A protein surface that mixes oily and polar groups poses a chemical problem: a binder has to cover the nonpolar side chains without stranding charges or hydrogen-bonding groups away from water. The target here, a PAS domain-containing protein from Alphaproteobacteria, offered such a mixture to a 76-residue minibinder. All structures and changes in binding came from computer predictions, not from measurements.

Target sequence: MSIDIADLFDGSAAAPTADRRITNRLMESWARADRDRFPSWASLQNHDLGDDWNWIFVVDLARSVGFPCFTFLGDKLAKLSDVYLSGSEDWTVSLLEKVTNDVFDAAAVEGPLDRDDVLTLCDGRRLLVRAVTLPLADDGQIISHAIGAVNGRFATNAKARLVAIK

Starting binder: REEKVKELRERIDEALGIDPDEKRAHIIVVVQDGKITIYYSSKKKSYKVELNSEEEDEVTIEQKEKARKLLEEILQ

A model of the two together, with the target as the first chain:
């Protein structure tokens, strides 16, 4: 039933721009969007981000009252909900939860948040993740949502395992 | 707030027929274009349920109706 997540990330790693291509493209789209203090989701959803939409999420901050309430969830990101991190004593922490964790912090800072992370999955693979999270405001003034994008690639860990053994 | 969160989650689990002994499964709610989709994930299984759909894969239509009404009430 589960899709091998290595296949999911292969396409995102091949994007034609800089190393953080999906995250940079969303940041640029957010920066150029029509806005007062913050752009709205209504403004951004019309931007042509092509396949990047599969790796983008939008969270309704007011409605996230015990579980994330997404106004939009890209198909590739949705598949991360059944992938778990190694070493968690609370095995309900999924990769999706981890990579979308900055939504409230972005609202509190009232600005873009970047996060680089190295996550170890339950199968032992190490995933290099870059995520960006950006505030949105339905009325242009009071932050009501957060939009984010996730870029990831697996680390080449054959040599790292040999070194750790030694 | 944590007690209210736990209560809401238990109501959703009951509506969808999720085994209460199934460990802390993730649910993710997507509300788009007036439709509600739930992504359920646990260590044992995961599935996607479109609550406005008439298909019965992982849950019955009755379970979908129950969950949809609950979420529409909570997300107002």
């Amino acid at each position: 039933m589960s899709i091998d997540i290595a296949d999911l990330f292969d396409g995102s790693a091949a994007a034609p721009t800089a190393d953080r291509r999906i995250t940079n493209r969303l940041m640029e789209s957010w920066a150029r969007a029509d806005r007062d203090r913050f752009p709205s989701w209504a403004s951004l959803q019309n931007h042509d981000l092509g396949d990047d939409w599969n790796w983008i999420f939008v969270v309704d901050l007011a409605r996230s009252v015990g579980f994330p309430c997404f106004t939009f969830l890209g198909d590739k990101l949705a598949k991360l909900s059944d992938v778990y991190l190694s070493g968690s004593e609370d095995w309900t922490v999924s990769l999706l939860e981890k990579v979308t964790n900055d939504v409230f912090d972005a609202a509190a800072v009232e600005g873009p948040l970047d996060r680089d992370d190295v996550l170890t999955l339950c199968d032992g693979r190490r995933l290099l993740v870059r995520a960006v999270t950006l505030p949105l405001a339905d009325d242009g003034q009071i932050i009501s949502h957060a939009i984010g994008a996730v870029n990831g690639r697996f680390a080449t860990n054959a040599k790292a395992r040999l070194v750790a053994i030694k | 707030r944590e007690e209210k969160v736990k209560e809401l989650r238990e109501r959703i689990d009951e509506a969808l027929g999720i085994d209460p002994d199934e460990k802390r499964a993730h649910i993710i709610v997507v509300v788009q274009d007036g439709k509600i989709t739930i992504y359920y994930s646990s260590k044992k299984k995961s599935y996607k349920v479109e609550l406005n759909s008439e298909e019965e894969d992982e849950v019955t239509i009755e379970q979908k109706e129950k969950a949809r009404k609950l979420l529409e009430e909570i997300l107002q």

Each candidate carried replacements in the binder and was compared with the baseline, the best design so far. The first baseline was the starting binder, which the model could not place reliably on the target.

## Candidate 1: positions 24 and 29

Changing arginine 24 to alanine in a loop and valine 29 to glutamate in the first strand lowered predicted affinity. Glutamate generally suits a strand less well than valine, but neither design had a dependable pose, so no contact explained the result.

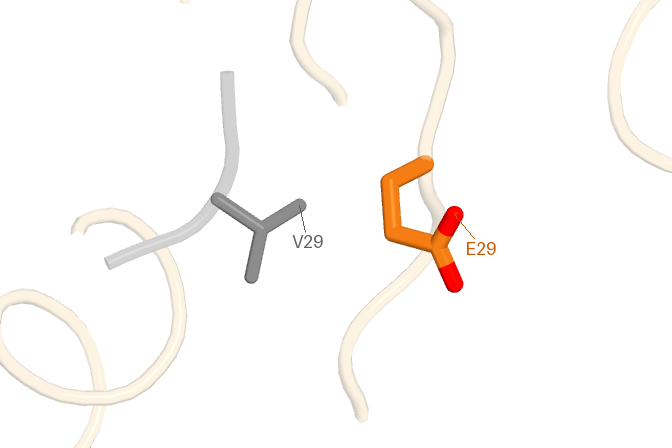
Valine 29 to glutamate, with the old side chain gray and the new one orange; target residues, blue in these close-ups, are too distant to appear. Throughout, dashed lines are the polar contacts of just the one model drawn; only those that persist from model to model count as bonds in the text.

## Candidate 2: positions 5, 30 and 46

Valine 5 to leucine, valine 30 to phenylalanine and serine 46 to phenylalanine gave a design inferior by the score. Extra nonpolar bulk in the first helix and the first and third strands left the binder's placement unresolved.

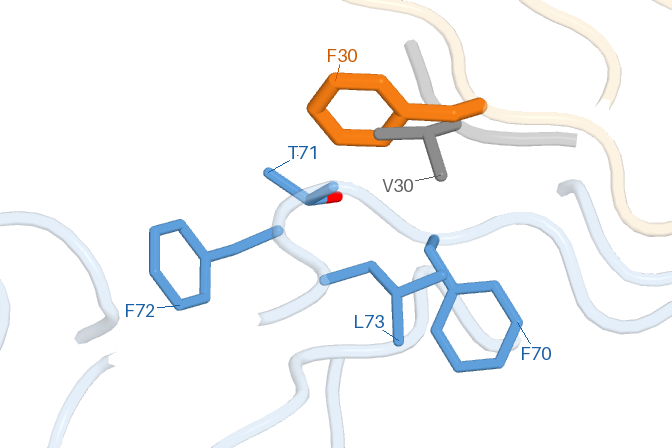
Valine 30 to phenylalanine, with target Phe70, Thr71, Phe72 and Leu73.

## Candidate 3: positions 23, 32 and 71

With lysine 23 to isoleucine, glutamine 32 to serine and leucine 71 to isoleucine, predicted affinity was lower. These removed a loop charge, shortened a strand side chain and put β-branching in the second helix. Contacts remained too uncertain to interpret.

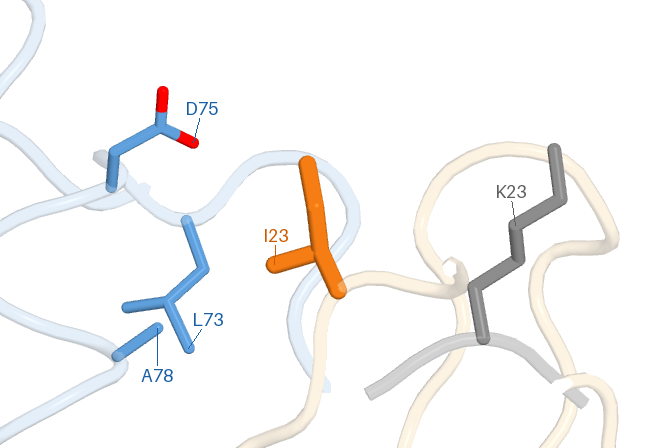
Lysine 23 to isoleucine, with target Leu73, Asp75 and Ala78.

## Candidate 4: positions 31 and 71

Valine 31 to tyrosine, paired with leucine 71 to proline, was inferior by the score. Proline lacks the backbone NH that a helix needs and may have disrupted the second helix, although no reliable pose was available to check.

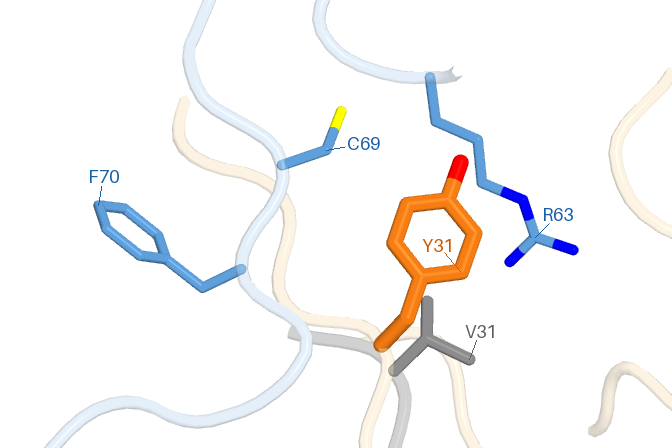
Valine 31 to tyrosine, with target Arg63, Cys69 and Phe70.

## Candidate 5: positions 23, 31 and 41

Lysine 23 to leucine, valine 31 to lysine and serine 41 to asparagine lowered predicted affinity. The binder's first strand had traded a nonpolar side chain for a charge, but the cause could not be traced without a settled pose.

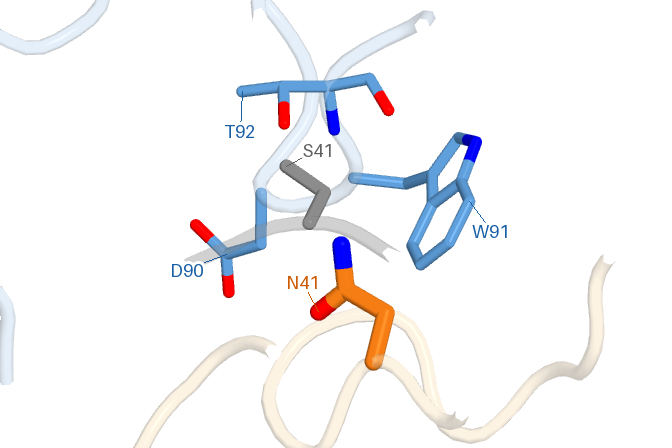
Serine 41 to asparagine, with target Asp90, Trp91 and Thr92.

## Candidate 6: positions 8, 46 and 71

The combination of leucine 8 to isoleucine, serine 46 to glutamine and leucine 71 to valine was inferior by the score. Both helices received β-branched residues, which tend to fit helices poorly. Docking stayed uncertain, and the starting binder remained the baseline.

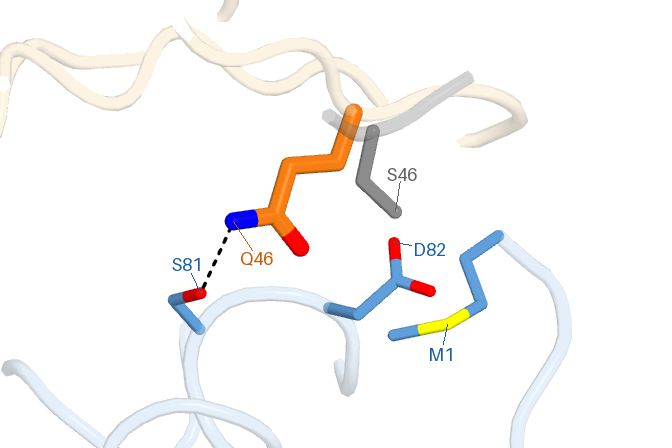
Serine 46 to glutamine, with target Met1, Ser81 and Asp82.

## Candidate 7: positions 8, 26 and 45

Leucine 8 to asparagine, histidine 26 to arginine and lysine 45 to glycine raised predicted affinity. A credible pose now emerged. The binder's Arg26, in the first strand, lay against target Glu97, while its helical Asn8 grazed target Val65 and its loop Gly45 brushed target Tyr84.

Arginine's long, positive side chain plausibly suited the acidic neighbor, though its contribution was not isolated. All three replacements entered the baseline.

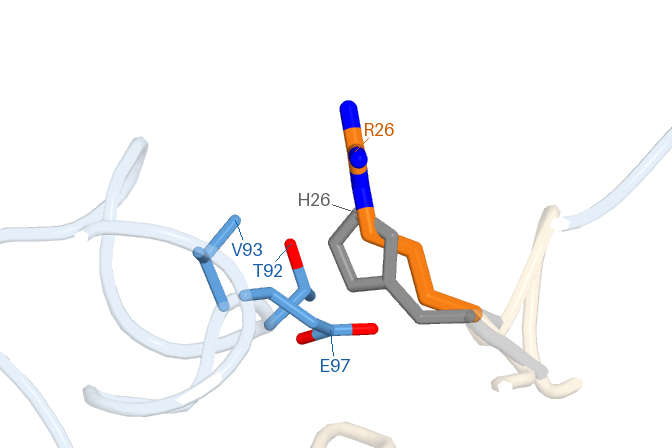
Histidine 26 to arginine, with target Thr92, Val93 and Glu97.

## Candidate 8: positions 28, 39 and 46

Predicted affinity was lower after isoleucine 28 to leucine, tyrosine 39 to leucine and serine 46 to leucine, one replacement in each strand. In the baseline, binder Ile28 had nestled against target Pro68, Phe70, Leu96 and Glu97. Binder Tyr39 had covered target Leu73 and Ser81, and binder Ser46 had hydrogen-bonded through its backbone to target Tyr84. The pose now became unreliable, suggesting that shape mattered as well as hydrophobicity.

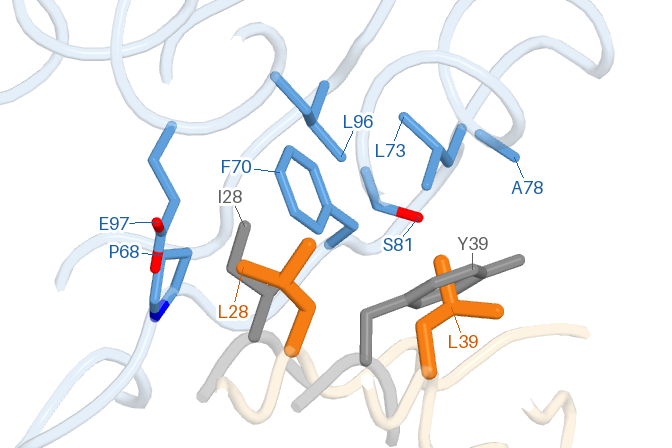
Isoleucine 28 to leucine and tyrosine 39 to leucine, with target Pro68, Phe70, Leu73, Ser81 and Leu96.

## Candidate 9: positions 8, 32 and 46

Asparagine 8 to histidine, glutamine 32 to leucine and serine 46 to tryptophan were together far inferior by the score. The old side chains had met target Val65 (lightly), Phe72 and Tyr84, respectively, and no trustworthy arrangement survived. Tryptophan may have been too large for the space that serine had occupied.

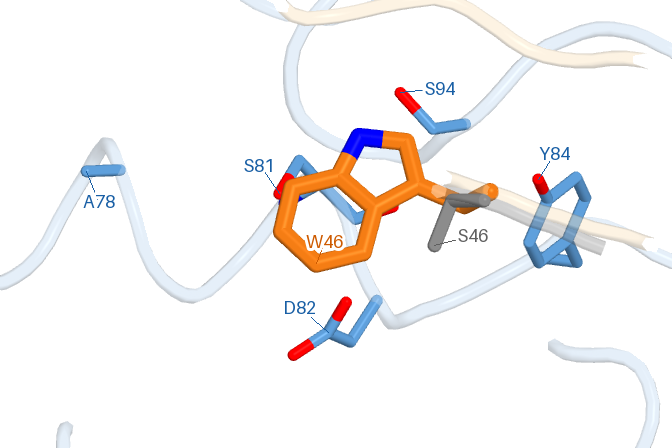
Serine 46 to tryptophan, with target Ala78, Ser81, Asp82, Tyr84 and Ser94.

## Candidate 10: positions 5, 32 and 39

Valine 5 to threonine, glutamine 32 to serine and tyrosine 39 to glutamate gave far lower predicted affinity. Binder Val5 had rested on target Val65 and Gly66, and binder Gln32 on target Phe72. Smaller or more polar replacements probably covered these surfaces poorly, and glutamate put a charge where tyrosine had shielded target Leu73. The model lost confidence in the pose.

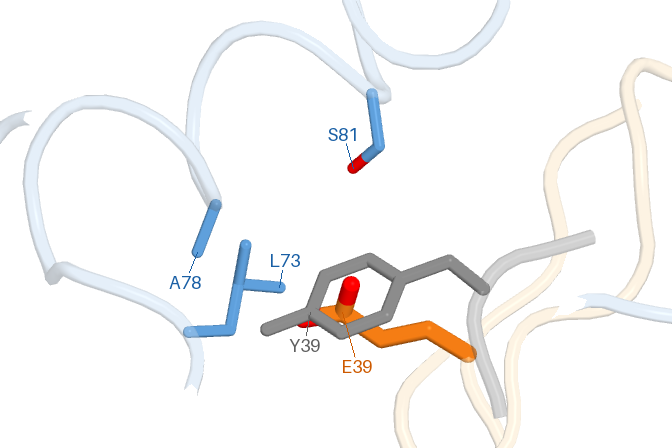
Tyrosine 39 to glutamate, with target Leu73, Ala78 and Ser81.

## Candidate 11: positions 32, 43 and 75

A design with glutamine 32 to arginine, lysine 43 to isoleucine and leucine 75 to isoleucine was far inferior by the score. It could not be placed reliably. Previously, binder Gln32 had touched target Phe72, and binder Lys43 target Trp91. Binder Leu75, in the second helix, had fitted against target Arg63, Phe67 and Cys69, with a backbone hydrogen bond to that arginine. Isoleucine branches nearer the backbone and may not have reproduced the fit.

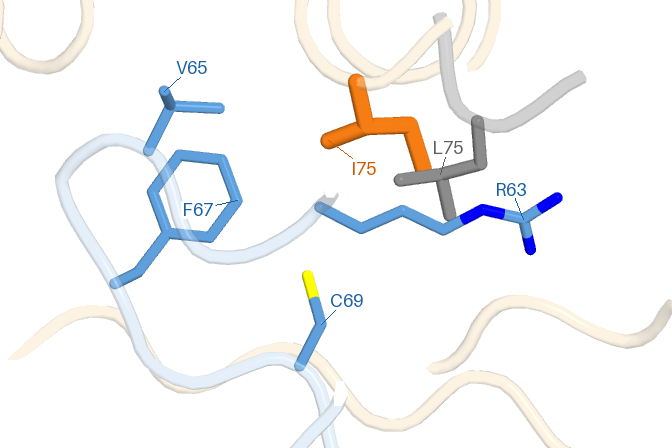
Leucine 75 to isoleucine, with target Arg63, Val65, Phe67 and Cys69.

## Candidate 12: positions 1, 5 and 41

Arginine 1 to serine, valine 5 to lysine and serine 41 to glutamine gave far higher predicted affinity. Binder position 1 made no lasting contact in either form. Binder Lys5 kept valine's packing on target Val65 and Gly66, presumably through its hydrocarbon stem. In the second strand, Gln41 leaned on target Glu97, to which serine had hydrogen-bonded.

Elsewhere, binder Asn8 gained a hydrogen bond to the backbone of target Val65, while binder Ile28 and Ser46 lost packing on target Pro68 and Tyr84, respectively. The new bond may have helped anchor the first helix, but the contacts only partly explained so large a gain. This became the baseline.

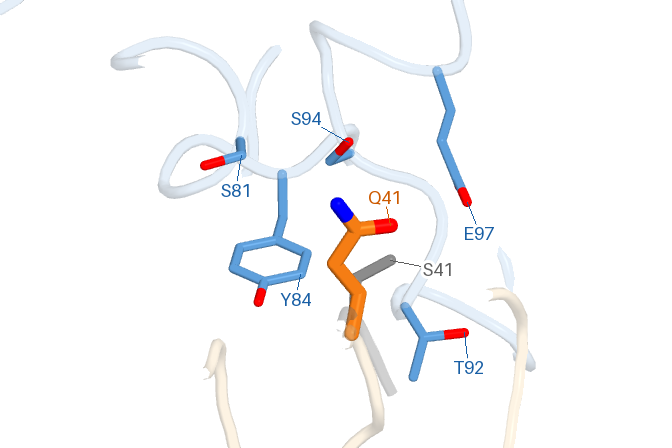
Serine 41 to glutamine, with target Ser81, Tyr84, Thr92, Ser94 and Glu97.

## Candidate 13: positions 27, 29 and 43

Isoleucine 27 to asparagine, valine 29 to glycine and lysine 43 to glutamate made predicted affinity far lower. Binder Asn27 still touched target Phe67. Binder Gly29 kept the backbone hydrogen bonds to target Pro68 and Phe70 but lost valine's contact with target Phe67, and binder Glu43 left target Trp91.

The pose shifted, adding contacts elsewhere but pulling binder Val30 off target Phe70 and Leu73, and binder Gln32 off target Phe72. Strand pairing apparently needed nonpolar side chains to support it.

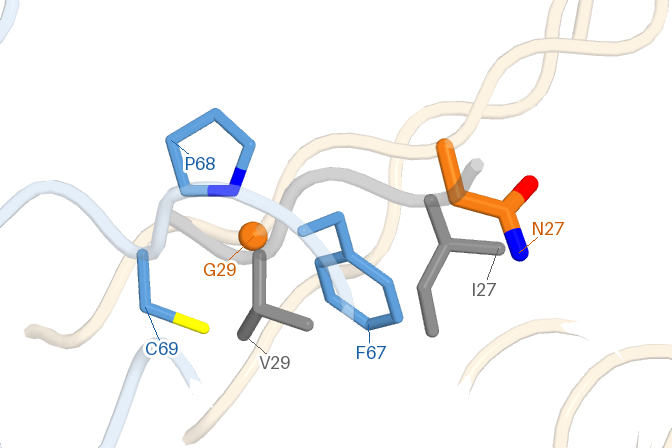
Valine 29 to glycine and isoleucine 27 to asparagine, with target Phe67, Pro68 and Cys69.

## Candidate 14: positions 27 and 28

Isoleucine 27 to leucine with isoleucine 28 to glutamate proved far inferior by the score. Binder Leu27 preserved the contact with target Phe67. Binder Glu28 met target Pro68 and Phe70 but gave up isoleucine's contact with target Leu96. A carboxylate in this oily patch, near target Glu97, was probably costly. Hydrogen bonds from binder Asn8 and Gln32 to the target backbone also disappeared.

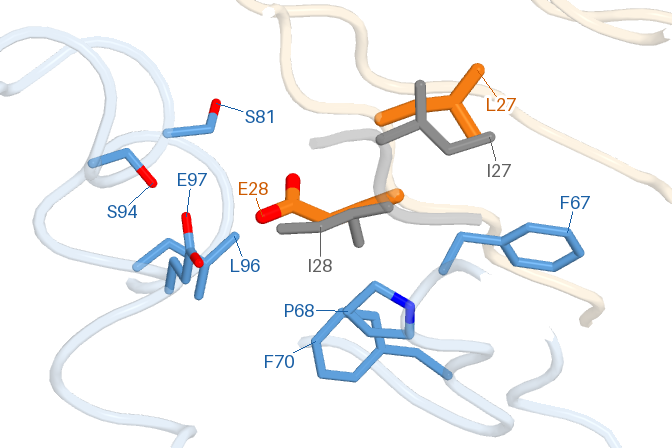
Isoleucine 28 to glutamate and isoleucine 27 to leucine, with target Phe67, Pro68, Phe70, Leu96 and Glu97.

## Candidate 15: positions 5, 31 and 46

Predicted affinity was far lower with lysine 5 to tryptophan, valine 31 to threonine and serine 46 to tyrosine. Binder Trp5 kept the old packing and added a hydrogen bond to the backbone of target Gly66, while binder Thr31 stayed paired with target Phe70. Binder Tyr46 reached target Ala78, Ser81 and Asp82 but abandoned serine's hydrogen bonds to target Tyr84.

Although binder Gln41 now bonded to that tyrosine, binder Asn8 lost its bond to target Val65 and binder Lys43 left target Trp91. The new contacts seemingly did not repay those displaced.

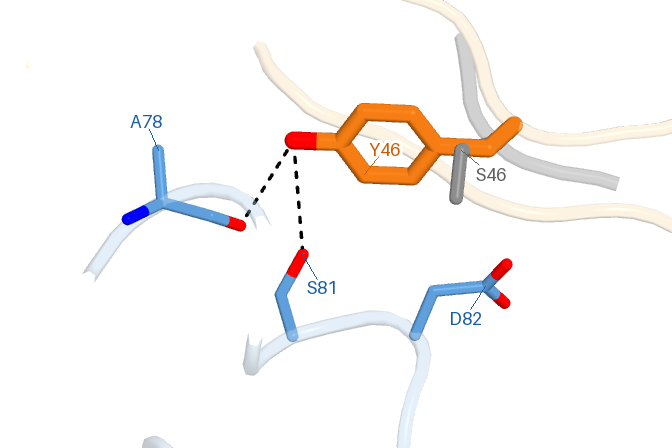
Serine 46 to tyrosine, with target Ala78, Ser81 and Asp82.

## Candidate 16: positions 9 and 22

Arginine 9 to lysine and glutamate 22 to aspartate, both charge-preserving, were superior by the score. In the first helix, Lys9 skimmed target Gly66, where arginine had made no steady contact, and loop position 22 stayed clear of the target. Binder Ile28 regained its packing on target Pro68, hinting at subtly better seating. Both replacements were kept.

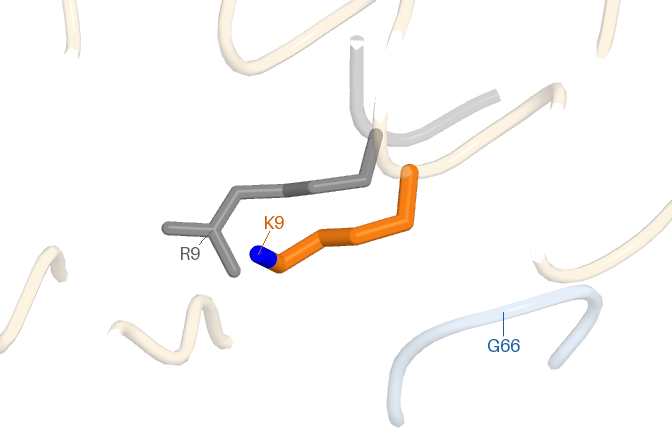
Arginine 9 to lysine, with target Gly66.

## What the predictions favor

Candidate 16, which also carried the replacements from candidates 7 and 12, was the best overall. It had a confidently modelled interface and far higher predicted affinity than the starting binder.

Final binder: SEEKKKENKERIDEALGIDPDDKRARIIVVVQDGKITIYYQSKKGSYKVELNSEEEDEVTIEQKEKARKLLEEILQ

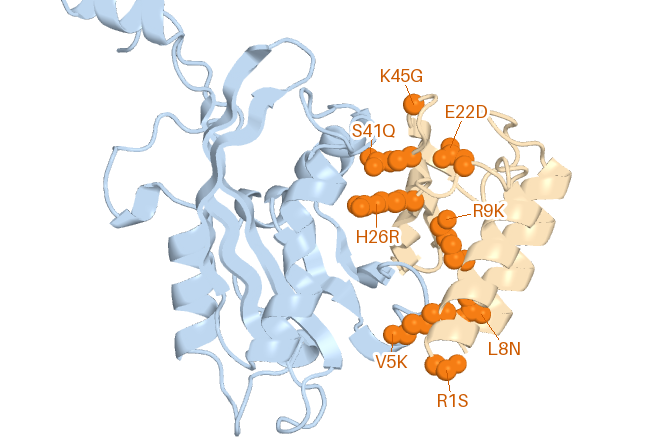
The final complex, with the target pale blue, the binder pale orange and side chains that differ from the start as orange spheres.

The predictions favored a binder strand paired through the backbone of Val29 and Val31 with target Pro68 and Phe70. Nonpolar side chains supported it: binder Ile27 and Val29 covered target Phe67, and binder Ile28 and Val30 covered target Phe70 and neighboring leucines. Binder Ile12, Leu71 and Leu75 also enclosed target Phe67, while the ring of binder Tyr39 lay on target Leu73 and Ala78.

Around this core, the model preferred well-placed polar groups. Binder Arg24 and Arg26 formed salt bridges with target Asp90 and Glu97, respectively. The amides of binder Asn8 and Gln32 bonded to the backbone of target Val65 and Leu73, and binder Gln41 to target Ser94. The small binder Ser46 bonded to target Ser81 and Tyr84, and the long Lys5 lay across target Val65 and Gly66.

Because replacements always came in groups, the cautions are inferences. The predictions argued against acidic residues at binder positions 28 and 39, stripping nonpolar side chains from the pairing strand, enlarging Ser46, and putting proline or β-branched residues in place of the second helix's contacting leucines.